The target was a DUF664 domain-containing protein from Streptomyces.

Target sequence: MLEAWLDFHRATLALKCSGLNDDQLRLAAASPSSMTLLGLVQHLTEVERNWFQRVFAGQDVPPVFGENNIDGYVLRPDRGLDEALAVWQAEVARGRELIADASLEYARHNGHADLIREQIDGVTGA

Starting minibinder sequence: SVKIYAIAAAEYLVQAYAPDEEAFKELNKDFNKLVKLIKEGGLSDEEIEKETLKFMEKIEKKYQ

Backbone model:
């Protein structure tokens, strides 16, 4: 059920940002951490792109927030939470599409590969 | 897909729930060990899920 746990934490991120104004979202300050909540949303957007588009799907895509903001931590005064959440949701949706497409395609191909491998493994017992 | 979901879920937890920078650094060390185990350990999908849930449960117990 790892997909359900990921979706739970995706939803929790959005809830943690609710009810905060722009100044609060840009504060690094309440803990020893230098990370802001807005920066965390942007960073996790890049995390989504990296694991699903680059690693899983093998796609060579640029950073969401630009080549000068590879980790997504650099904030712009004119870009707030609403835009960051919209971009984040688009990355989540894209990752879900890639998984769904690959799972359907892999199920068809893995069925054939499993049959071929079992013929090989059946001879060797491996 | 189990590998990617395991890694992404664990990173979300580390990034979103560490209460301070020292805890984040400690959790990140444990996260990196988990990633290496998932990528290199020859684990089945069930074993990957089990190890990932153990990691996540440890964080939840410690930081609630």
């Amino acid at each position: 059920m790892l997909e359900a746990w990921l979706d739970f934490h995706r939803a929790t991120l959005a809830l943690k940002c609710s009810g905060l104004n722009d100044d609060q979202l840009r504060l690094a300050a309440a803990s020893p951490s230098s990370m802001t909540l807005l920066g965390l949303v942007q960073h996790l957007t890049e995390v989504e792109r990296n694991w699903f588009q680059r690693v899983f799907a093998g796609q060579d895509v640029p950073p969401v927030f630009g080549e000068n903001n590879i980790d997504g931590y650099v904030l712009r005064p004119d870009r707030g939470l609403d835009e960051a959440l919209a971009v984040w949701q688009a990355e989540v949706a894209r990752g879900r599409e890639l998984i769904a497409d690959a799972s359907l395609e892999y199920a068809r191909h893995n069925g054939h590969a499993d049959l071929i491998r079992e013929q090989i493994d059946g001879v060797t017992g491996a | 897909s189990v590998k990617i979901y395991a890694i992404a879920a664990a990173e979300y937890l580390v990034q979103a729930y560490a209460p301070d920078e020292e805890a984040f650094k400690e959790l990140n060390k444990d996260f990196n060990k988990l990633v290496k185990l998932i990528k290199e350990g020859g684990l089945s999908d069930e074993e990957i899920e089990k190890e990932t849930l153990k990691f996540m449960e440890k964080i939840e117990k410690k930081y609630q």

All structures and outcomes described here were predicted by computation, and none was measured in an experiment.

## Candidate 1

E11->T + Y12->M altered the binder's first helix. E11 had touched target V47 and hydrogen-bonded to W51, while binder Y12 lay among target L6, H9, R10 and L44 and bonded to E48 and W88. The pair scored below the starting design, which remained the template. No reliable binding pose emerged, possibly because neither replacement could reproduce those hydrogen bonds.

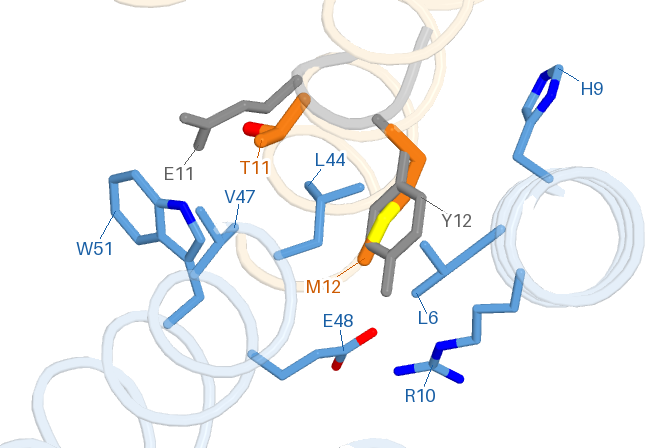
E11->T + Y12->M is overlaid on the template's pose near target H9, E48 and W51, with old side chains gray, new ones orange and target residues blue. Throughout, dashed lines are the polar contacts of just the one model drawn; some don't hold up in repeat predictions, and the text doesn't count them.

## Candidate 2

I4->E replaced a first-helix residue nestled against target W51, F52, V55 and F56. The calculation disfavored it and could not place the binder confidently. Burying a carboxylate in this hydrophobic patch was probably costly.

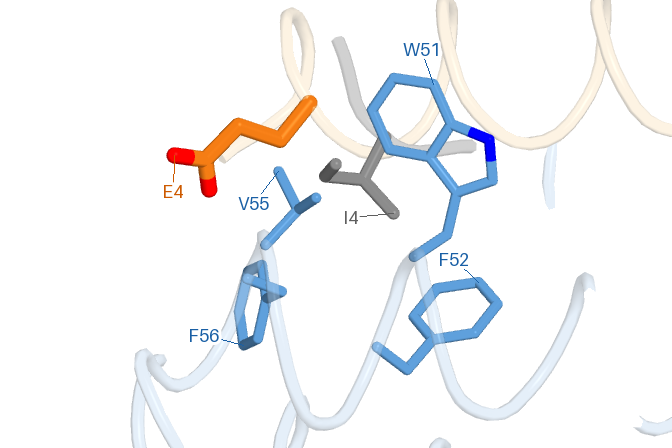
I4->E is shown beside target W51, F52, V55 and F56.

## Candidate 3

D20->F + E60->W changed a loop residue with no stable target contact and a third-helix residue that grazed target W5. This candidate came out behind. Its pose was uncertain, leaving no contacts to explain the result.

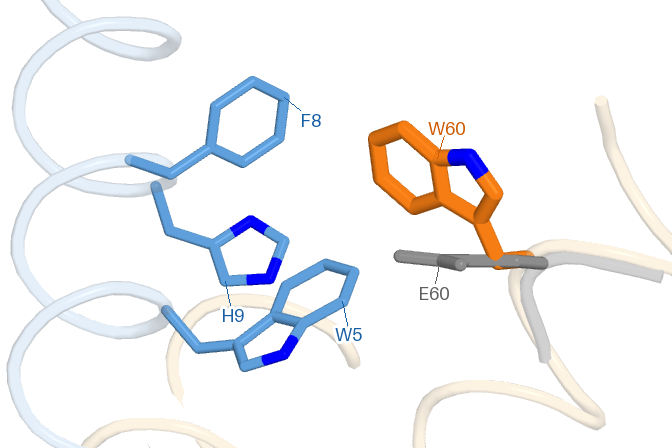
E60->W is shown near target W5, F8 and H9.

## Candidate 4

A6->D + A8->L enlarged two first-helix alanines, the former barely reaching target L2 and the latter resting against target L6 and F52. The pair was disfavored, with no dependable pose. Leucine may have overfilled a tight space, although the added charge could also have been responsible.

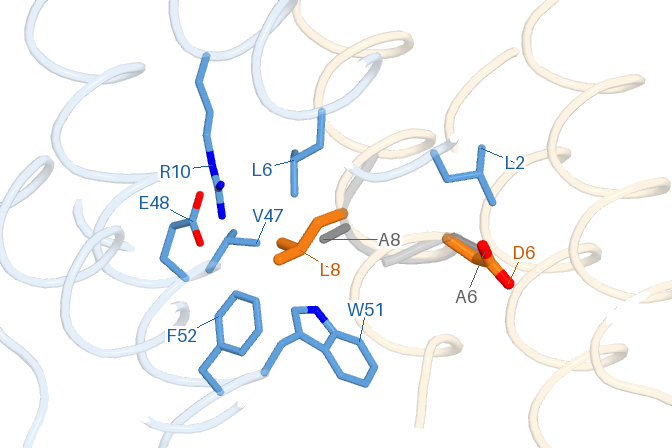
A6->D + A8->L appears with target L2, L6, W51 and F52.

## Candidate 5

Q15->Y replaced a first-helix glutamine lying against target H43 and L44. It scored about level with the template and was not kept. Tyrosine touched target M35, L40 and H43 and hydrogen-bonded to Y73, gains perhaps offset by leaving L44.

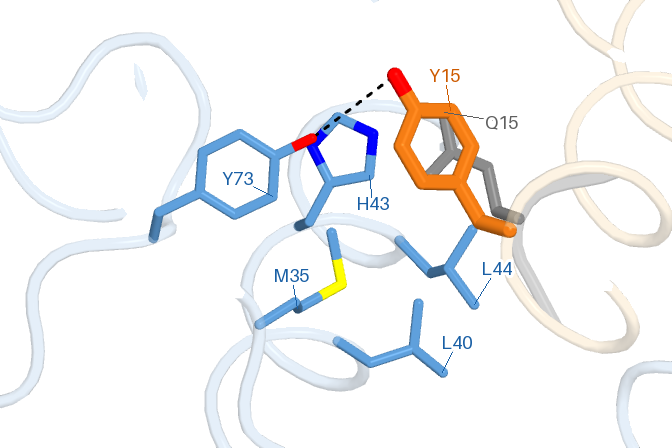
Q15->Y is shown among target M35, L40, H43, L44 and Y73.

## Candidate 6

Q15->A + A16->L shortened the glutamine beside target H43 and L44 and enlarged its neighbor, whose backbone had hydrogen-bonded to target K16. The pair came out far ahead in the prediction and became the template. Binder A15 still touched target L44, and binder L16 reached target H9, T12, L13 and K16, though binder L53 lost target L2. The leucine's added nonpolar packing was a plausible cause, but neither change was tried alone.

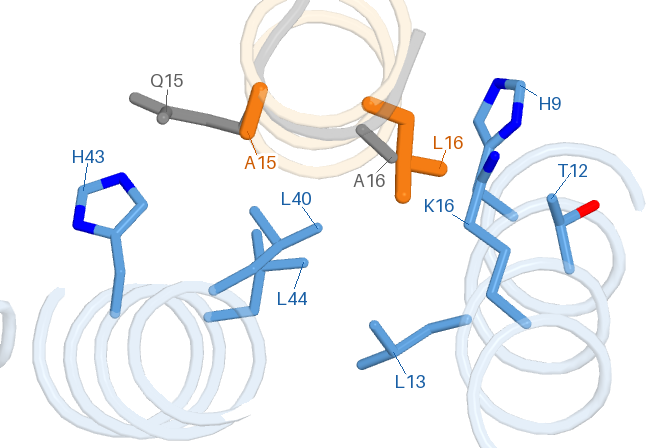
Q15->A + A16->L appears with target H9, T12, L13, K16, H43 and L44.

## Candidate 7

A9->Q + E49->R changed a first-helix contact with target L6 and a third-helix contact with target M1 and L2. The prediction hardly moved, and the template stayed. Glutamine added target W5 and a hydrogen bond to H9, while arginine retained only target L2. Binder L13 lost target H9, so gains and losses may have canceled.

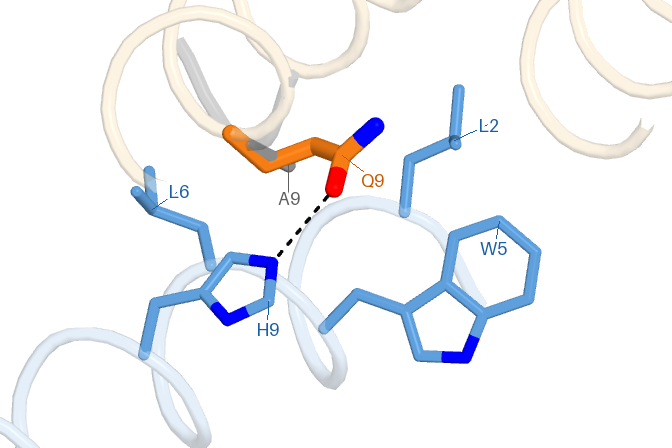
A9->Q is shown beside target L2, W5, L6 and H9.

## Candidate 8

E11->I removed the glutamate that touched target V47 and hydrogen-bonded to W51. It scored far below the template. Isoleucine touched both residues, but the pose shifted, and binder A8 and A9 lost target L6. The bond to the tryptophan's ring NH, which isoleucine cannot accept, had probably helped align the helix.

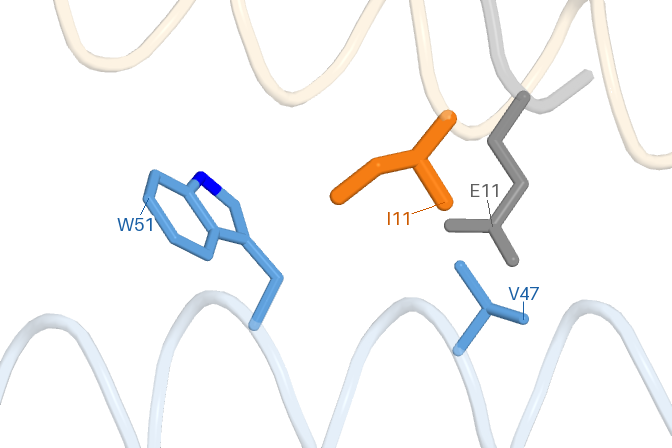
E11->I is shown against target V47 and W51.

## Candidate 9

L13->T + E60->I replaced a first-helix leucine against target H9 and the glutamate at the edge of target W5. The calculation favored the pair, and both changes were carried forward. Threonine hydrogen-bonded to target H9, and isoleucine settled against W5. Either a polar partner for the histidine or a nonpolar one for the tryptophan could have helped.

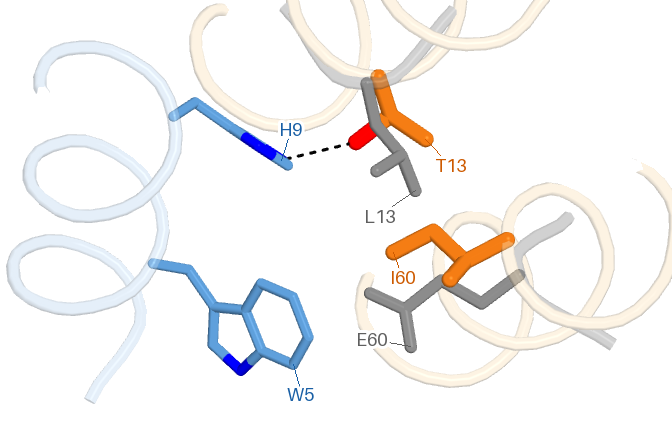
L13->T + E60->I appears with target W5 and H9.

## Candidate 10

K3->R + M56->F changed a first-helix lysine with no lasting target contact and a third-helix methionine resting on target W5. The candidate came out behind. Arginine made no stable contact and phenylalanine still touched target W5, so the contacts offered no clear explanation. A rigid ring may have fitted less well than flexible methionine.

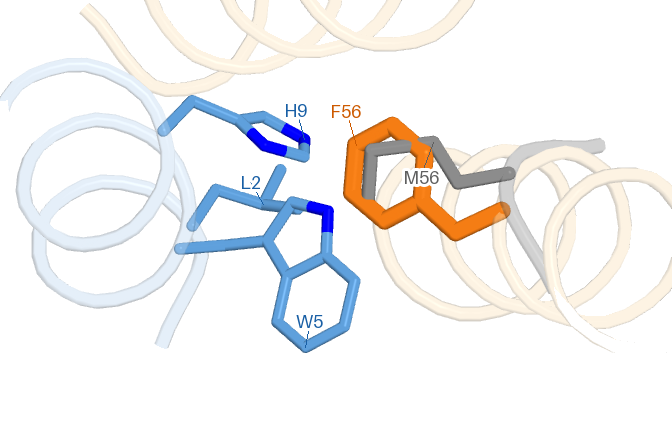
M56->F is shown near target L2, W5 and H9.

## Candidate 11

T13->V + F24->H replaced the hydrogen-bond partner of target H9 and a second-helix ring touching target P32 and Y73. The result was roughly a tie, and the template was retained. Valine packed against target H9, histidine bonded to target Y73, and binder I60 lost target W5. The bond to H9 was perhaps dispensable, or the new one compensated.

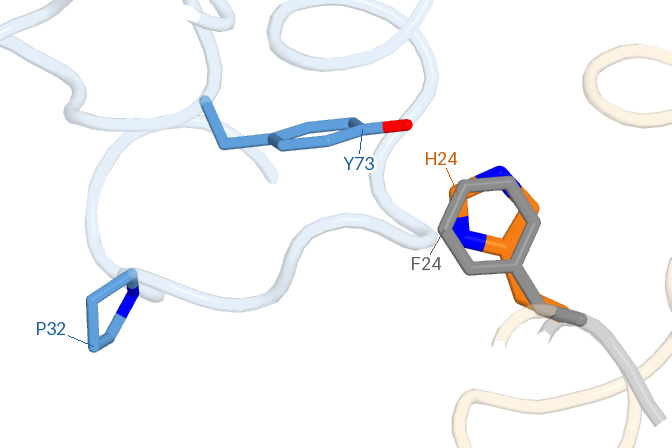
F24->H is shown beside target P32 and Y73.

## Candidate 12

E11->F + E49->I replaced two glutamates, one at target V47 and W51, the other at target M1 and L2. The calculation strongly disfavored this pair. Phenylalanine touched target H43, L44 and W51 without the hydrogen bond, and isoleucine held only L2. The ring may also have displaced its neighbors, since binder A8 lost target F52 and binder A15 lost target L44.

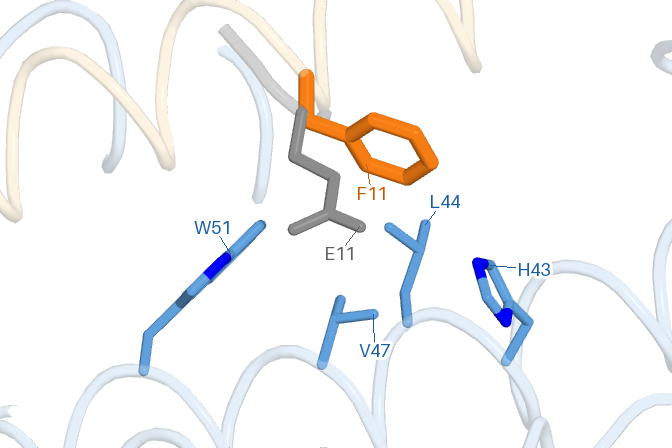
E11->F appears among target H43, L44, V47 and W51.

## Candidate 13

V2->W enlarged a residue near the start of the first helix that only brushed target L2. It scored about the same as the template and was set aside. Tryptophan made fuller contact with target L2, probably too peripheral a gain to matter.

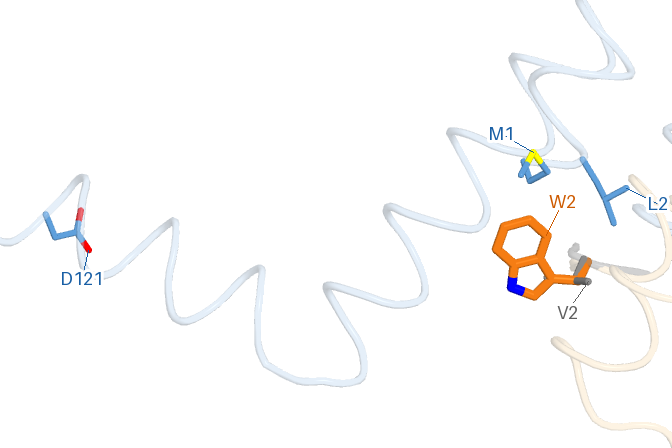
V2->W is shown near target M1, L2 and D121.

## Candidate 14

V2->E + E11->F changed the valine skimming target L2 and the glutamate bonded to target W51. The pair scored below the template. Binder E2 packed against target L2, while binder F11 spread across target H43, L44, W51 and G125. Binder A8 and A15 again lost target F52 and L44, respectively, suggesting that the ring's wider reach did not repay the disturbed packing and missing bond.

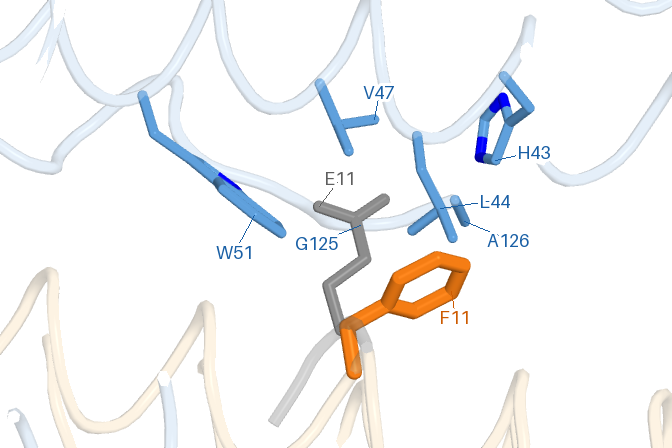
E11->F is shown with target H43, L44, W51 and G125.

## Candidate 15

A6->M + E21->D altered two marginal contacts, one with target L2 and one from the second helix to target P32, S33 and S34. The calculation had no clear preference, so the template stood. Methionine remained marginal, while aspartate hydrogen-bonded to both serines. Those bonds may have done little more than replace bonds to water.

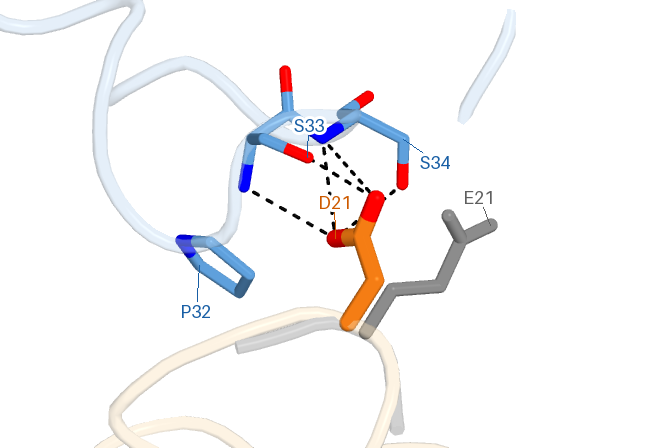
E21->D appears beside target P32, S33 and S34.

## Candidate 16

I7->P replaced a first-helix isoleucine leaning on target W51. It came out ahead and became the template. Proline kept that contact, and binder A8 also reached target W51. Binder I4 and Y5 gained target I99, the former giving up target W51 and V55 and the latter target L6. Proline usually strains a helix, but here it may have allowed a useful adjustment in seating.

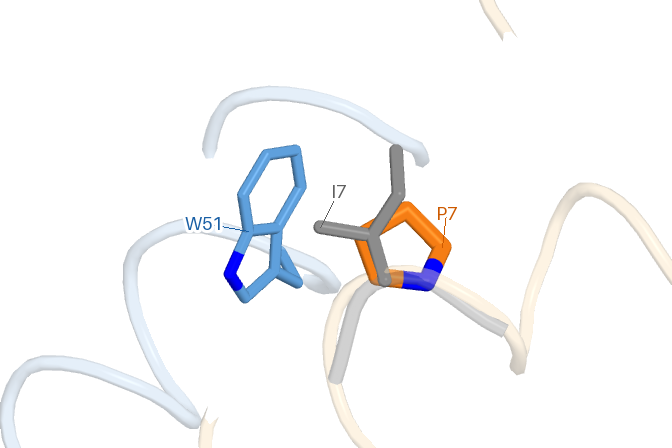
I7->P is shown against target W51.

## Candidate 17

T52->Q lengthened a third-helix residue packed against target L2. The prediction put it far behind the template. Glutamine still touched target L2, but binder I4 left target I99 and returned to W51 and V55. The longer side chain may have disturbed the seating, though these shifts did not readily explain so large a drop.

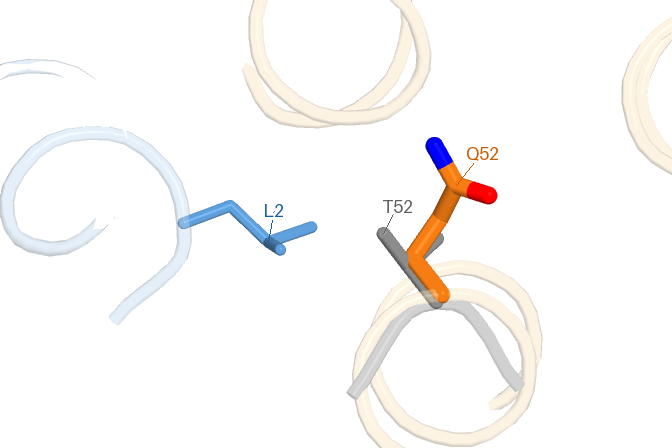
T52->Q is shown beside target L2.

## Candidate 18

A15->V + T52->E enlarged the binder residues touching target L44 and L2, respectively. The pair was heavily disfavored and could not be positioned with confidence. Glutamate may have shared glutamine's difficulty at binder position 52, although valine, which suits helices less well than alanine, could have contributed.

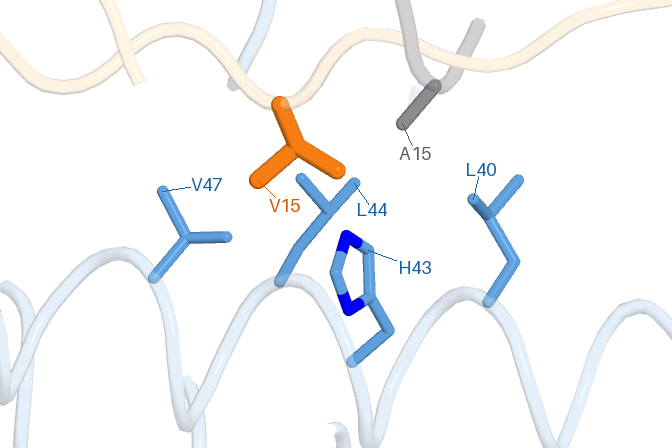
A15->V is overlaid on the template's pose near target L40, H43, L44 and V47.

## Candidate 19

E11->L + E49->D replaced the glutamate at target V47 and W51 and shortened the one at target M1 and L2. This candidate scored far below the template. Leucine retained only target V47 and aspartate only M1, while binder A8 lost target W51. The missing hydrogen bond was again a likely contributor.

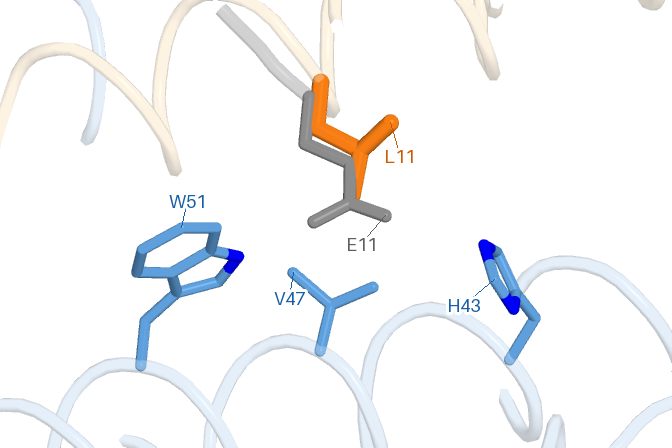
E11->L appears with target H43, V47 and W51.

## Final design and target preferences

The best design was candidate 16, carrying I7->P + L13->T + Q15->A + A16->L + E60->I. It scored far above the start, and its interface was predicted with confidence.

Final sequence: SVKIYAPAAAEYTVALYAPDEEAFKELNKDFNKLVKLIKEGGLSDEEIEKETLKFMEKIIKKYQ

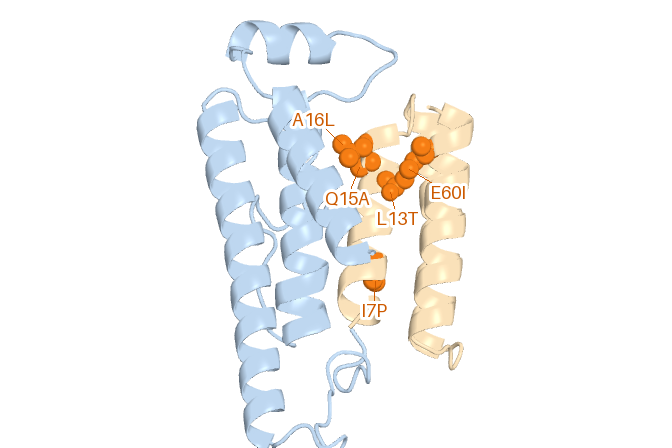
The final complex is shown with the target pale blue, the binder pale orange and side chains that differ from the start as orange spheres.

The predictions favored an interface carried by the binder's first helix. Hydrophobic I4 and aromatic Y5 covered the patch around target F52 and I99, and binder P7 and small A8 lay against target W51. Binder E11 accepted a hydrogen bond from target W51, and every candidate that replaced it fell behind. Binder Y12 combined broad ring packing with bonds to target E48 and W88. Small A15 with nonpolar L16 was strongly favored as a pair, as was, more moderately, T13 with I60.

The other helices supplied supporting contacts. Binder F24 met target M35 and Y73, and binder F31 and V35 met target W51. Compact T52 was preferred beside target L2, with binder E49 and L53 nearby, while the binder's nonpolar M56 and I60 covered target W5.

The calculations argued against a negative charge at binder position 4, a hydrophobic replacement at 11 and a longer polar side chain at 52. Leucine at 8, methionine at 12 and aromatic rings at 56 or 60 were disfavored too, though tried only alongside other changes. Extra peripheral contacts from binder positions 2 and 21 brought no clear predicted benefit.